The surface that the binder covers on this target, a 2Fe-2S ferredoxin from Alphaproteobacteria, spans several strands, neighbouring loops and a short helix, and mixes charged side chains with nonpolar ones. The binder is a nanobody, numbered sequentially along its chain rather than by an antibody scheme. Every structure and every effect on binding described here comes from computation, not experiment.

Target: MAHKTPSIHFELTDGSLRTVPAKAGVSLMRHALDNGIPGIPADCGGDCACATCHVHVDPGWFSQLPETTQQESDLLDIVDDLCDVSRLSCQIVVTEDMDGLTVKIPEFYV

Starting nanobody: QVQLVESGGGLVQVGGSLRLSCVVSGSVPSTYTMGWYRQAPGKRREMVADILIDGKGFYAGSVKGRFTISRDNAKKTSYLQMNNVKPEDTGVYYCRLYDNNLYWGQGTQVTVSS

Structure prediction before any mutation:
Amino acid sequence: MAHKTPSIHFELTDGSLRTVPAKAGVSLMRHALDNGIPGIPADCGGDCACATCHVHVDPGWFSQLPETTQQESDLLDIVDDLCDVSRLSCQIVVTEDMDGLTVKIPEFYV
Amino acid sequence: QVQLVESGGGLVQVGGSLRLSCVVSGSVPSTYTMGWYRQAPGKRREMVADILIDGKGFYAGSVKGRFTISRDNAKKTSYLQMNNVKPEDTGVYYCRLYDNNLYWGQGTQVTVSS
């Protein structure tokens, strides 16, 4: 019997895909930070007080995520590259049902 | 092996329209997401639009209301209708396909002139 470990995919700004093991109950932002995914500064550490954990969610997954709170929506309004699939990764708590969850890391020019 | 071929790029006047096509060759599963991304000189590749197998489209804020993505699943083709184009729409437009693997086309140039 094979137990498949769920995985999360991060599409980096160069178009490559990084796959990491999914941990249920842990935010998507924490997955990125713990696995060295570039492009998420996470200035507020996940307290939903900044928009630096902004990601673009794969559209197939976007419709399956819980709706944004007003706090998240308010923070999203300040991002430069806002699009229909924008979320704050600190607000996405990974579950066992999210095997294959895929997000793209938007990158700010520095 | 999946391959993506873009067509329809070229020169277009500000305020004008252009339609891009992307044809998929090779074997794909029953569901896959297609999209269009673009890259201007000196800038990073950015999302323009994505479309699900059922035809639901998602857009970057900068193009919403002006561009429309569509697909013909029988032809394994996606289309990007670009209306009311602006100089900032200039760039190389890449077709993207995601089916748990990520595929890109070689790109087609769109140049918006006044």

The starting nanobody, which has no reliably predicted position on the target, serves as the first lead.

## Design 1: positions 33, 59 and 102

With p.Thr33Val, p.Tyr59Arg and p.Leu102Phe, modelled binding drops. The substitutions fall in CDR1, CDR2 and CDR3 respectively. Neither parent nor variant docks convincingly, so contacts cannot explain the result, and the starting sequence stays.

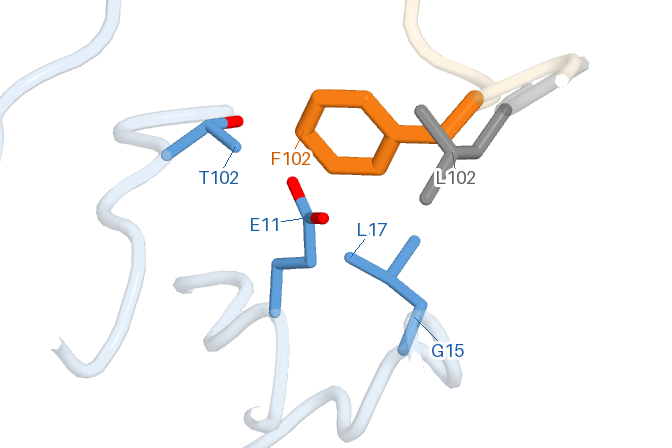
Close-up of p.Leu102Phe with target Glu11, Gly15, Leu17 and Thr102, showing the old side chain in gray, the new in orange and target residues in blue. These views use one predicted model apiece and draw its polar contacts as dashes; the discussion ignores those that don't recur across predictions.

## Design 2: positions 52 and 102

The affinity of the p.Leu52Phe, p.Leu102Gly variant is estimated to be lower than the current lead's. One leucine becomes aromatic and the other loses its side chain. Placement remains uncertain, and the two effects cannot be separated.

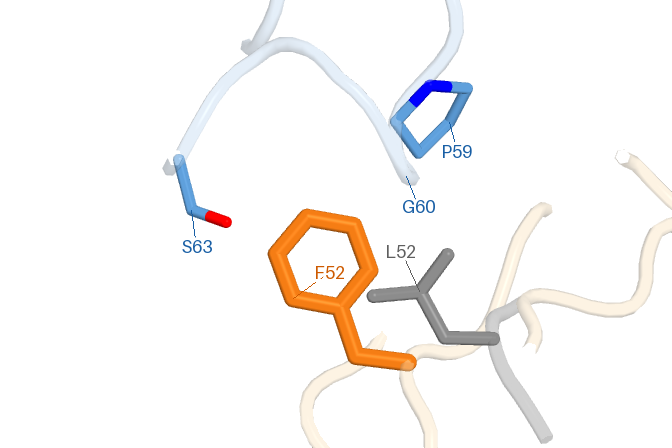
Close-up of p.Leu52Phe with target Pro59, Gly60 and Ser63.

## Design 3: position 52

Predicted affinity for the p.Leu52Trp variant goes up sharply. The nanobody now settles into a defined pose, with Trp52 of CDR2 resting on target Gly60. Glycine leaves the backbone exposed, and a broad indole ring probably covers it better than leucine can. This design becomes the current lead.

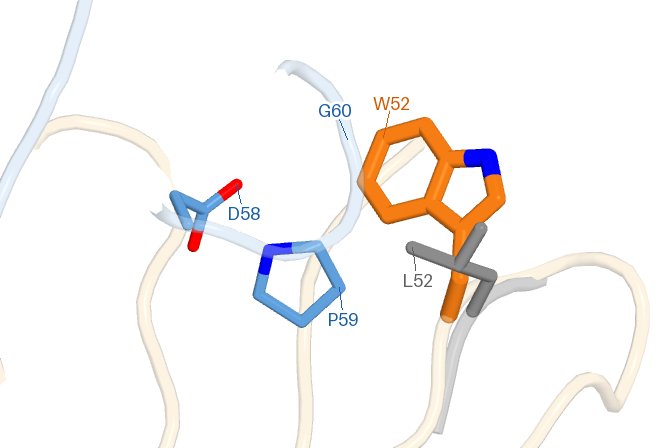
Close-up of p.Leu52Trp with target Asp58, Pro59 and Gly60.

## Design 4: positions 56, 98 and 102

Combining p.Lys56Arg, p.Tyr98Gly and p.Leu102Glu is predicted to reduce binding greatly. In the current lead, Lys56 has no consistent partner, Tyr98 touches target Leu17 and hydrogen-bonds to target Thr102, and Leu102 lies against target Glu11 and Gly15. The variant has no dependable pose. Removing the ring and placing an acid near Glu11 could both contribute.

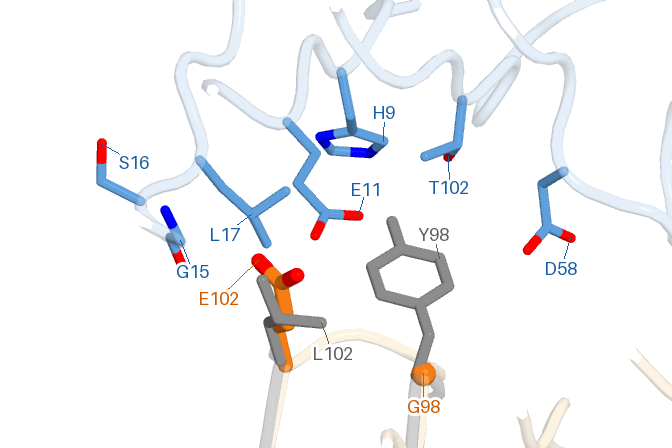
Close-up of p.Leu102Glu and p.Tyr98Gly, overlaid on the earlier pose, with target Glu11, Gly15, Leu17 and Thr102.

## Design 5: positions 50, 98 and 101

The binder bearing p.Asp50Met, p.Tyr98Arg and p.Asn101Arg is expected to engage the target far less tightly than the current lead. Asp50 in CDR2 contacts target Pro59 and forms a salt bridge with target Lys104, which methionine cannot do. The Tyr98 ring also goes, while Asn101 only grazes target Leu17 to begin with. Docking becomes uncertain, with no single substitution identifiable as the cause.

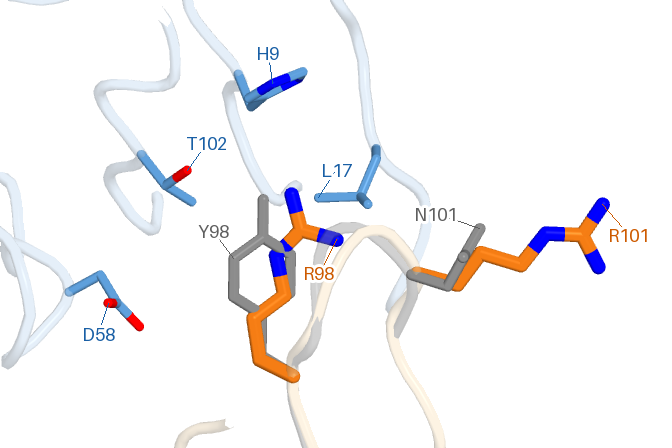
Close-up of p.Tyr98Arg and p.Asn101Arg, overlaid on the earlier pose, with target His9, Leu17, Asp58 and Thr102.

## Design 6: positions 58 and 102

Given p.Phe58Tyr and p.Leu102Ile, the nanobody is predicted to bind more strongly. Tyr58 in CDR2 keeps the phenylalanine's contacts with target Pro59, Asp84 and Val85, and also reaches Phe62. Ile102 stays against target Glu11 but trades Gly15 for Leu17. Either change may improve the nonpolar fit, and both pass into the current lead.

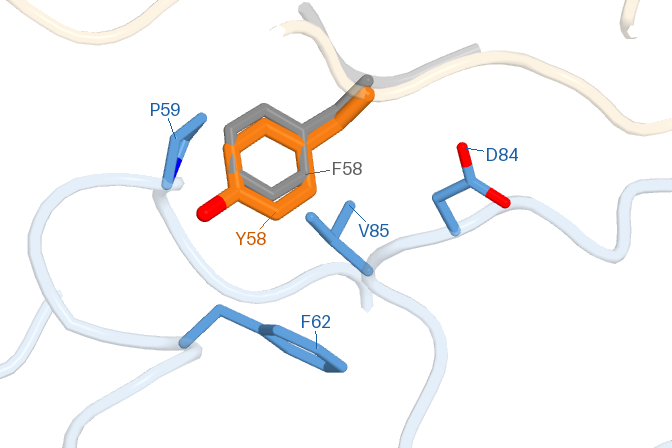
Close-up of p.Phe58Tyr with target Pro59, Phe62, Asp84 and Val85.

## Design 7: position 102

With p.Ile102Ala, modelled binding drops. Isoleucine sits against target Glu11 and Leu17, whereas alanine only brushes Glu11 and Gly15. A methyl group seems too small to fill this space, so Ile102 stays.

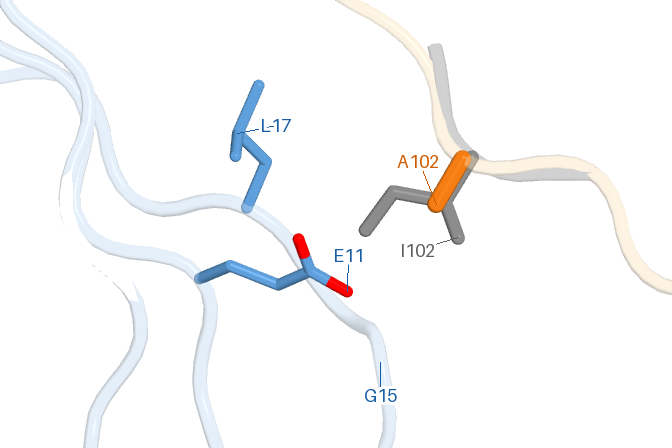
Close-up of p.Ile102Ala with target Glu11, Gly15 and Leu17.

## Design 8: position 59

The p.Tyr59Arg variant's affinity is estimated to be far below the current lead's. Tyr59 hydrogen-bonds to target Asp84 through its backbone, which arginine shares, yet the variant no longer docks reliably. The contacts do not explain this. The ring may help hold the local backbone in place.

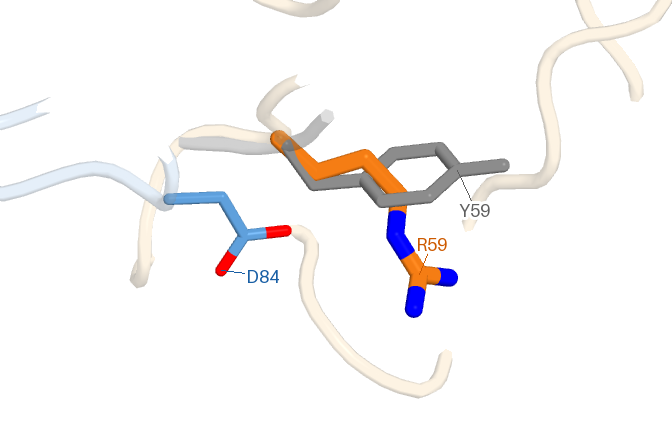
Close-up of p.Tyr59Arg, overlaid on the earlier pose, with target Asp84.

## Design 9: position 33

Predicted affinity for the p.Thr33Val variant goes down steeply. Thr33 hydrogen-bonds to target Asp58 and leans on Pro59. Valine has nearly the same shape but a methyl in place of the hydroxyl, and the pose becomes uncertain. Such a close comparison suggests that the hydrogen bond is what matters.

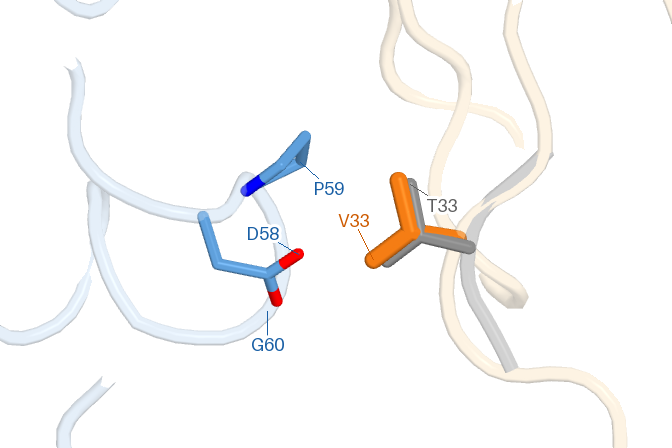
Close-up of p.Thr33Val, overlaid on the earlier pose, with target Asp58, Pro59 and Gly60.

## Design 10: position 98

Introducing p.Tyr98His is predicted to reduce binding substantially. Tyr98 contacts target Leu17, Asp58 and Thr102, and hydrogen-bonds to the last. Histidine still touches Asp58 and Thr102, but loses Leu17 and hydrogen-bonds to Asp58 instead. The smaller ring apparently cannot reproduce tyrosine's reach, and its new bond does not compensate.

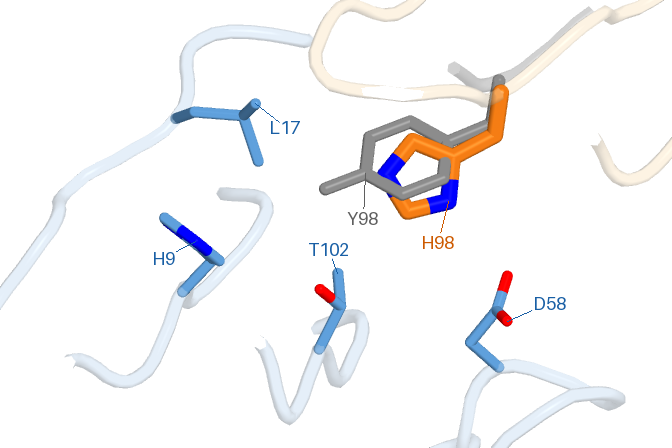
Close-up of p.Tyr98His with target His9, Leu17, Asp58 and Thr102.

## Design 11: position 58

The binder bearing p.Tyr58Lys is expected to engage the target much less tightly than the current lead. The ring nestled among target Pro59, Phe62, Asp84 and Val85 gives way to a flexible, charged chain, and no clear pose emerges. Despite the nearby acid, this site seems to call for a flat, largely nonpolar surface.

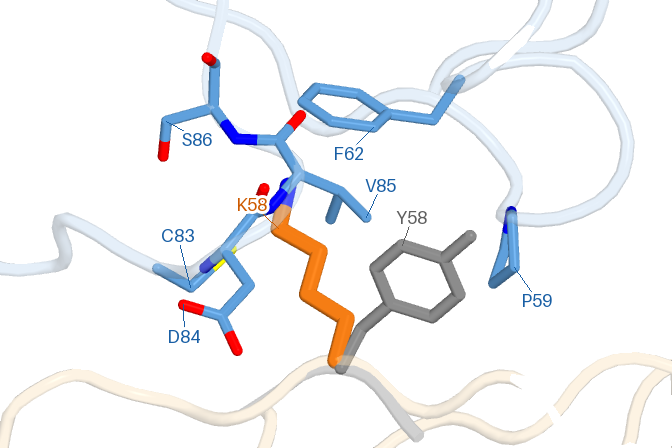
Close-up of p.Tyr58Lys, overlaid on the earlier pose, with target Pro59, Phe62, Asp84 and Val85.

## Design 12: positions 31, 50 and 59

With p.Thr31Ser, p.Asp50Glu and p.Tyr59Phe, the nanobody is predicted to bind more strongly. Position 31 in CDR1 has no lasting target contact either way. Glu50 touches target Pro59, as Asp50 does in the preceding lead, and Phe59 preserves the backbone hydrogen bonds to target Asp84. These unchanged contacts leave the gain unexplained, though they show that the tyrosine hydroxyl is dispensable here. All three substitutions join the current lead.

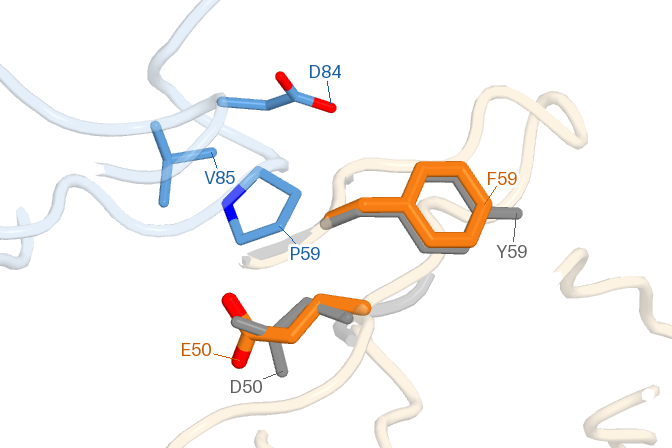
Close-up of p.Tyr59Phe and p.Asp50Glu with target Pro59, Asp84 and Val85.

## Design 13: positions 57, 58 and 59

With p.Gly57Pro, p.Tyr58Arg and p.Phe59Tyr, modelled binding drops sharply. Gly57 only skims target Asp84, but proline would restrict the backbone close to the hydrogen bonds made by residue 59. Arginine removes the ring beside target Pro59 and Phe62, as lysine does in design 11. Either could explain the loss of a defined pose, whereas Tyr59 is tolerated in earlier leads.

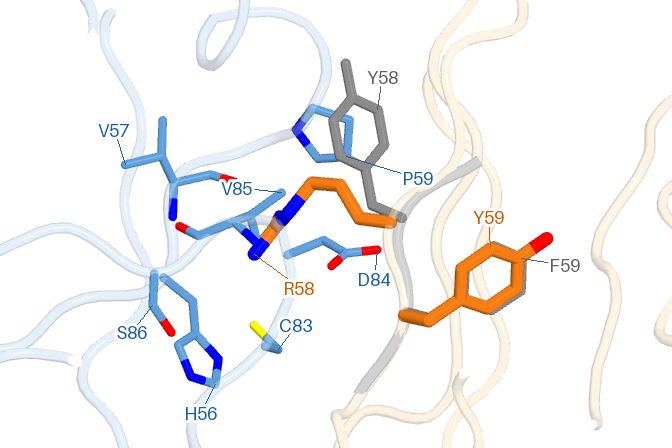
Close-up of p.Tyr58Arg and p.Phe59Tyr, overlaid on the earlier pose, with target Pro59, Cys83, Asp84 and Val85.

## Design 14: positions 58 and 59

The affinity of the p.Tyr58Pro, p.Phe59Ile variant is estimated to be much lower than the current lead's. Both rings disappear, and the nanobody cannot be placed with confidence. Proline probably covers less of target Pro59, Phe62 and Val85 and may distort the backbone that meets Asp84, although isoleucine's share of the loss is unknown.

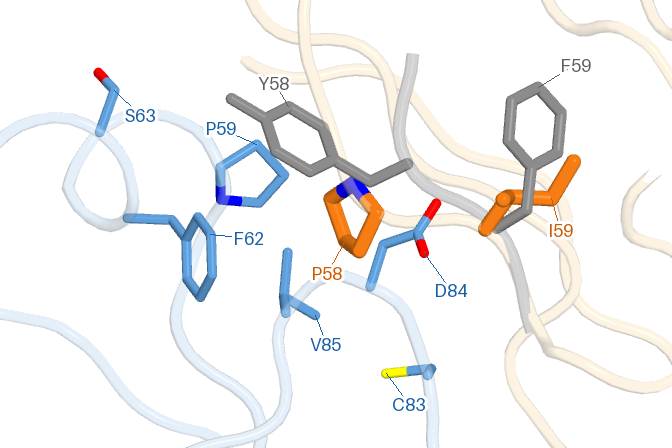
Close-up of p.Tyr58Pro and p.Phe59Ile, overlaid on the earlier pose, with target Pro59, Phe62, Asp84 and Val85.

## Design 15: position 98

Predicted affinity for the p.Tyr98Gln variant goes down markedly. In the current lead, Tyr98 lies against target Asp58 and Thr102 and hydrogen-bonds to Thr102. Glutamine makes only glancing contact with these and with Glu11, and binder Trp52 also loses its contact with target Pro59. This suggests that the tyrosine helps seat the wider interface.

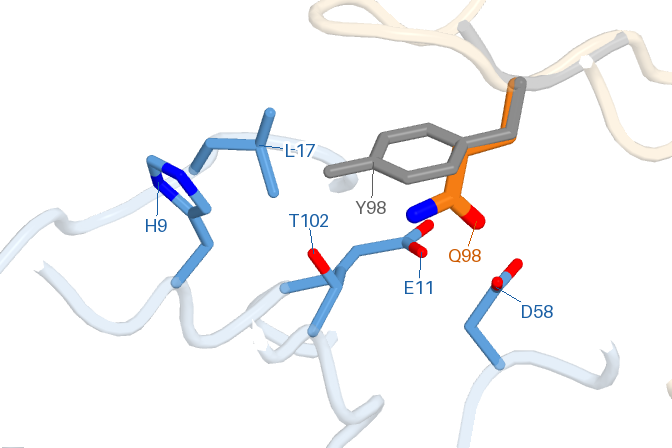
Close-up of p.Tyr98Gln with target Glu11, Leu17, Asp58 and Thr102.

## Design 16: positions 52, 59 and 98

Combining p.Trp52Phe, p.Phe59Tyr and p.Tyr98Asn is predicted to reduce binding greatly. Phe52 keeps target Gly60 but misses Pro59, while Tyr59 retains the backbone bonds to target Asp84. Asn98 hydrogen-bonds to target Asp58 and loses Thr102. The shrinking of side chains 52 and 98 is the likely cause, though their shares cannot be separated.

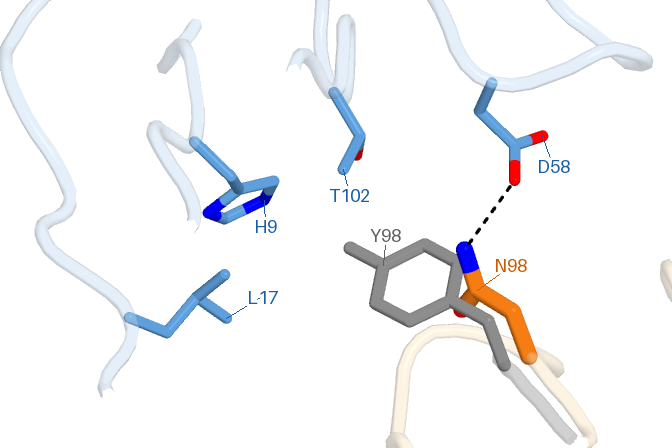
Close-up of p.Tyr98Asn with target His9, Leu17, Asp58 and Thr102.

## Design 17: positions 33 and 52

The binder bearing p.Thr33Arg and p.Trp52Gln is expected to engage the target far less tightly than the current lead. Arginine may be too long to replace threonine's close hydrogen bond to target Asp58, and glutamine lacks the flat face that covers target Pro59 and Gly60. With both changed, docking is unreliable.

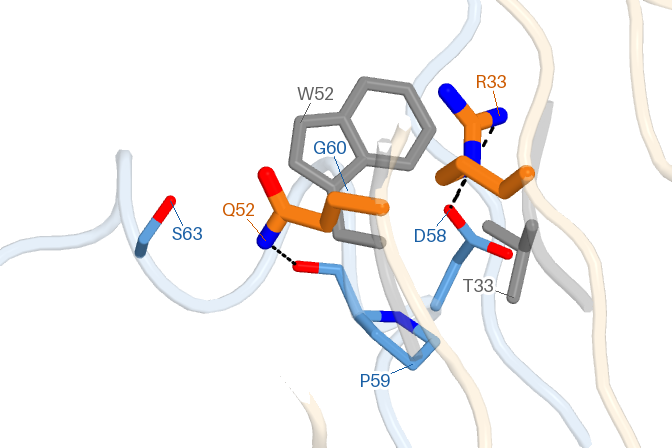
Close-up of p.Thr33Arg and p.Trp52Gln, overlaid on the earlier pose, with target Asp58, Pro59, Gly60 and Ser63.

## What the target asks of a binder

Design 12 is the best overall, carrying p.Thr31Ser, p.Asp50Glu, p.Leu52Trp, p.Phe58Tyr, p.Tyr59Phe and p.Leu102Ile. It is predicted to bind far better than the starting nanobody, with moderate confidence in the modelled interface.

Final nanobody: QVQLVESGGGLVQVGGSLRLSCVVSGSVPSSYTMGWYRQAPGKRREMVAEIWIDGKGYFAGSVKGRFTISRDNAKKTSYLQMNNVKPEDTGVYYCRLYDNNIYWGQGTQVTVSS

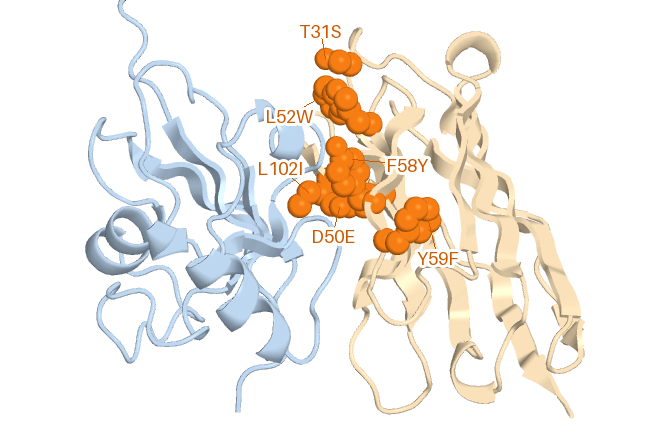
The whole final complex, with the target in pale blue, the binder in pale orange and side chains that differ from the start as orange spheres.

The predictions favor surrounding target Pro59 with binder Thr33, Glu50, Trp52 and Tyr58. Position 52 does best with tryptophan over target Gly60, position 58 with an aromatic ring beside target Phe62 and Val85, and position 33 with a small hydroxyl side chain for target Asp58. Position 59 is best kept aromatic, with its backbone bonded to target Asp84. In CDR3, the models favor Tyr98 against target Thr102 and a bulky aliphatic residue at binder position 102.

Around this core, binder Arg44, Lys64 and Arg96 form salt bridges with target Glu107, Asp84 and Glu11 respectively. Binder Tyr37 and Met47 touch target Lys104 and Cys83, and binder Gly61 pairs its backbone with target Leu82. These positions are never varied, so their importance is untested.

The predictions argue against removing the hydroxyl at binder position 33, shrinking 98 or 102, and replacing the rings at 58 or 59 with positive charges, even with an acidic target residue close by.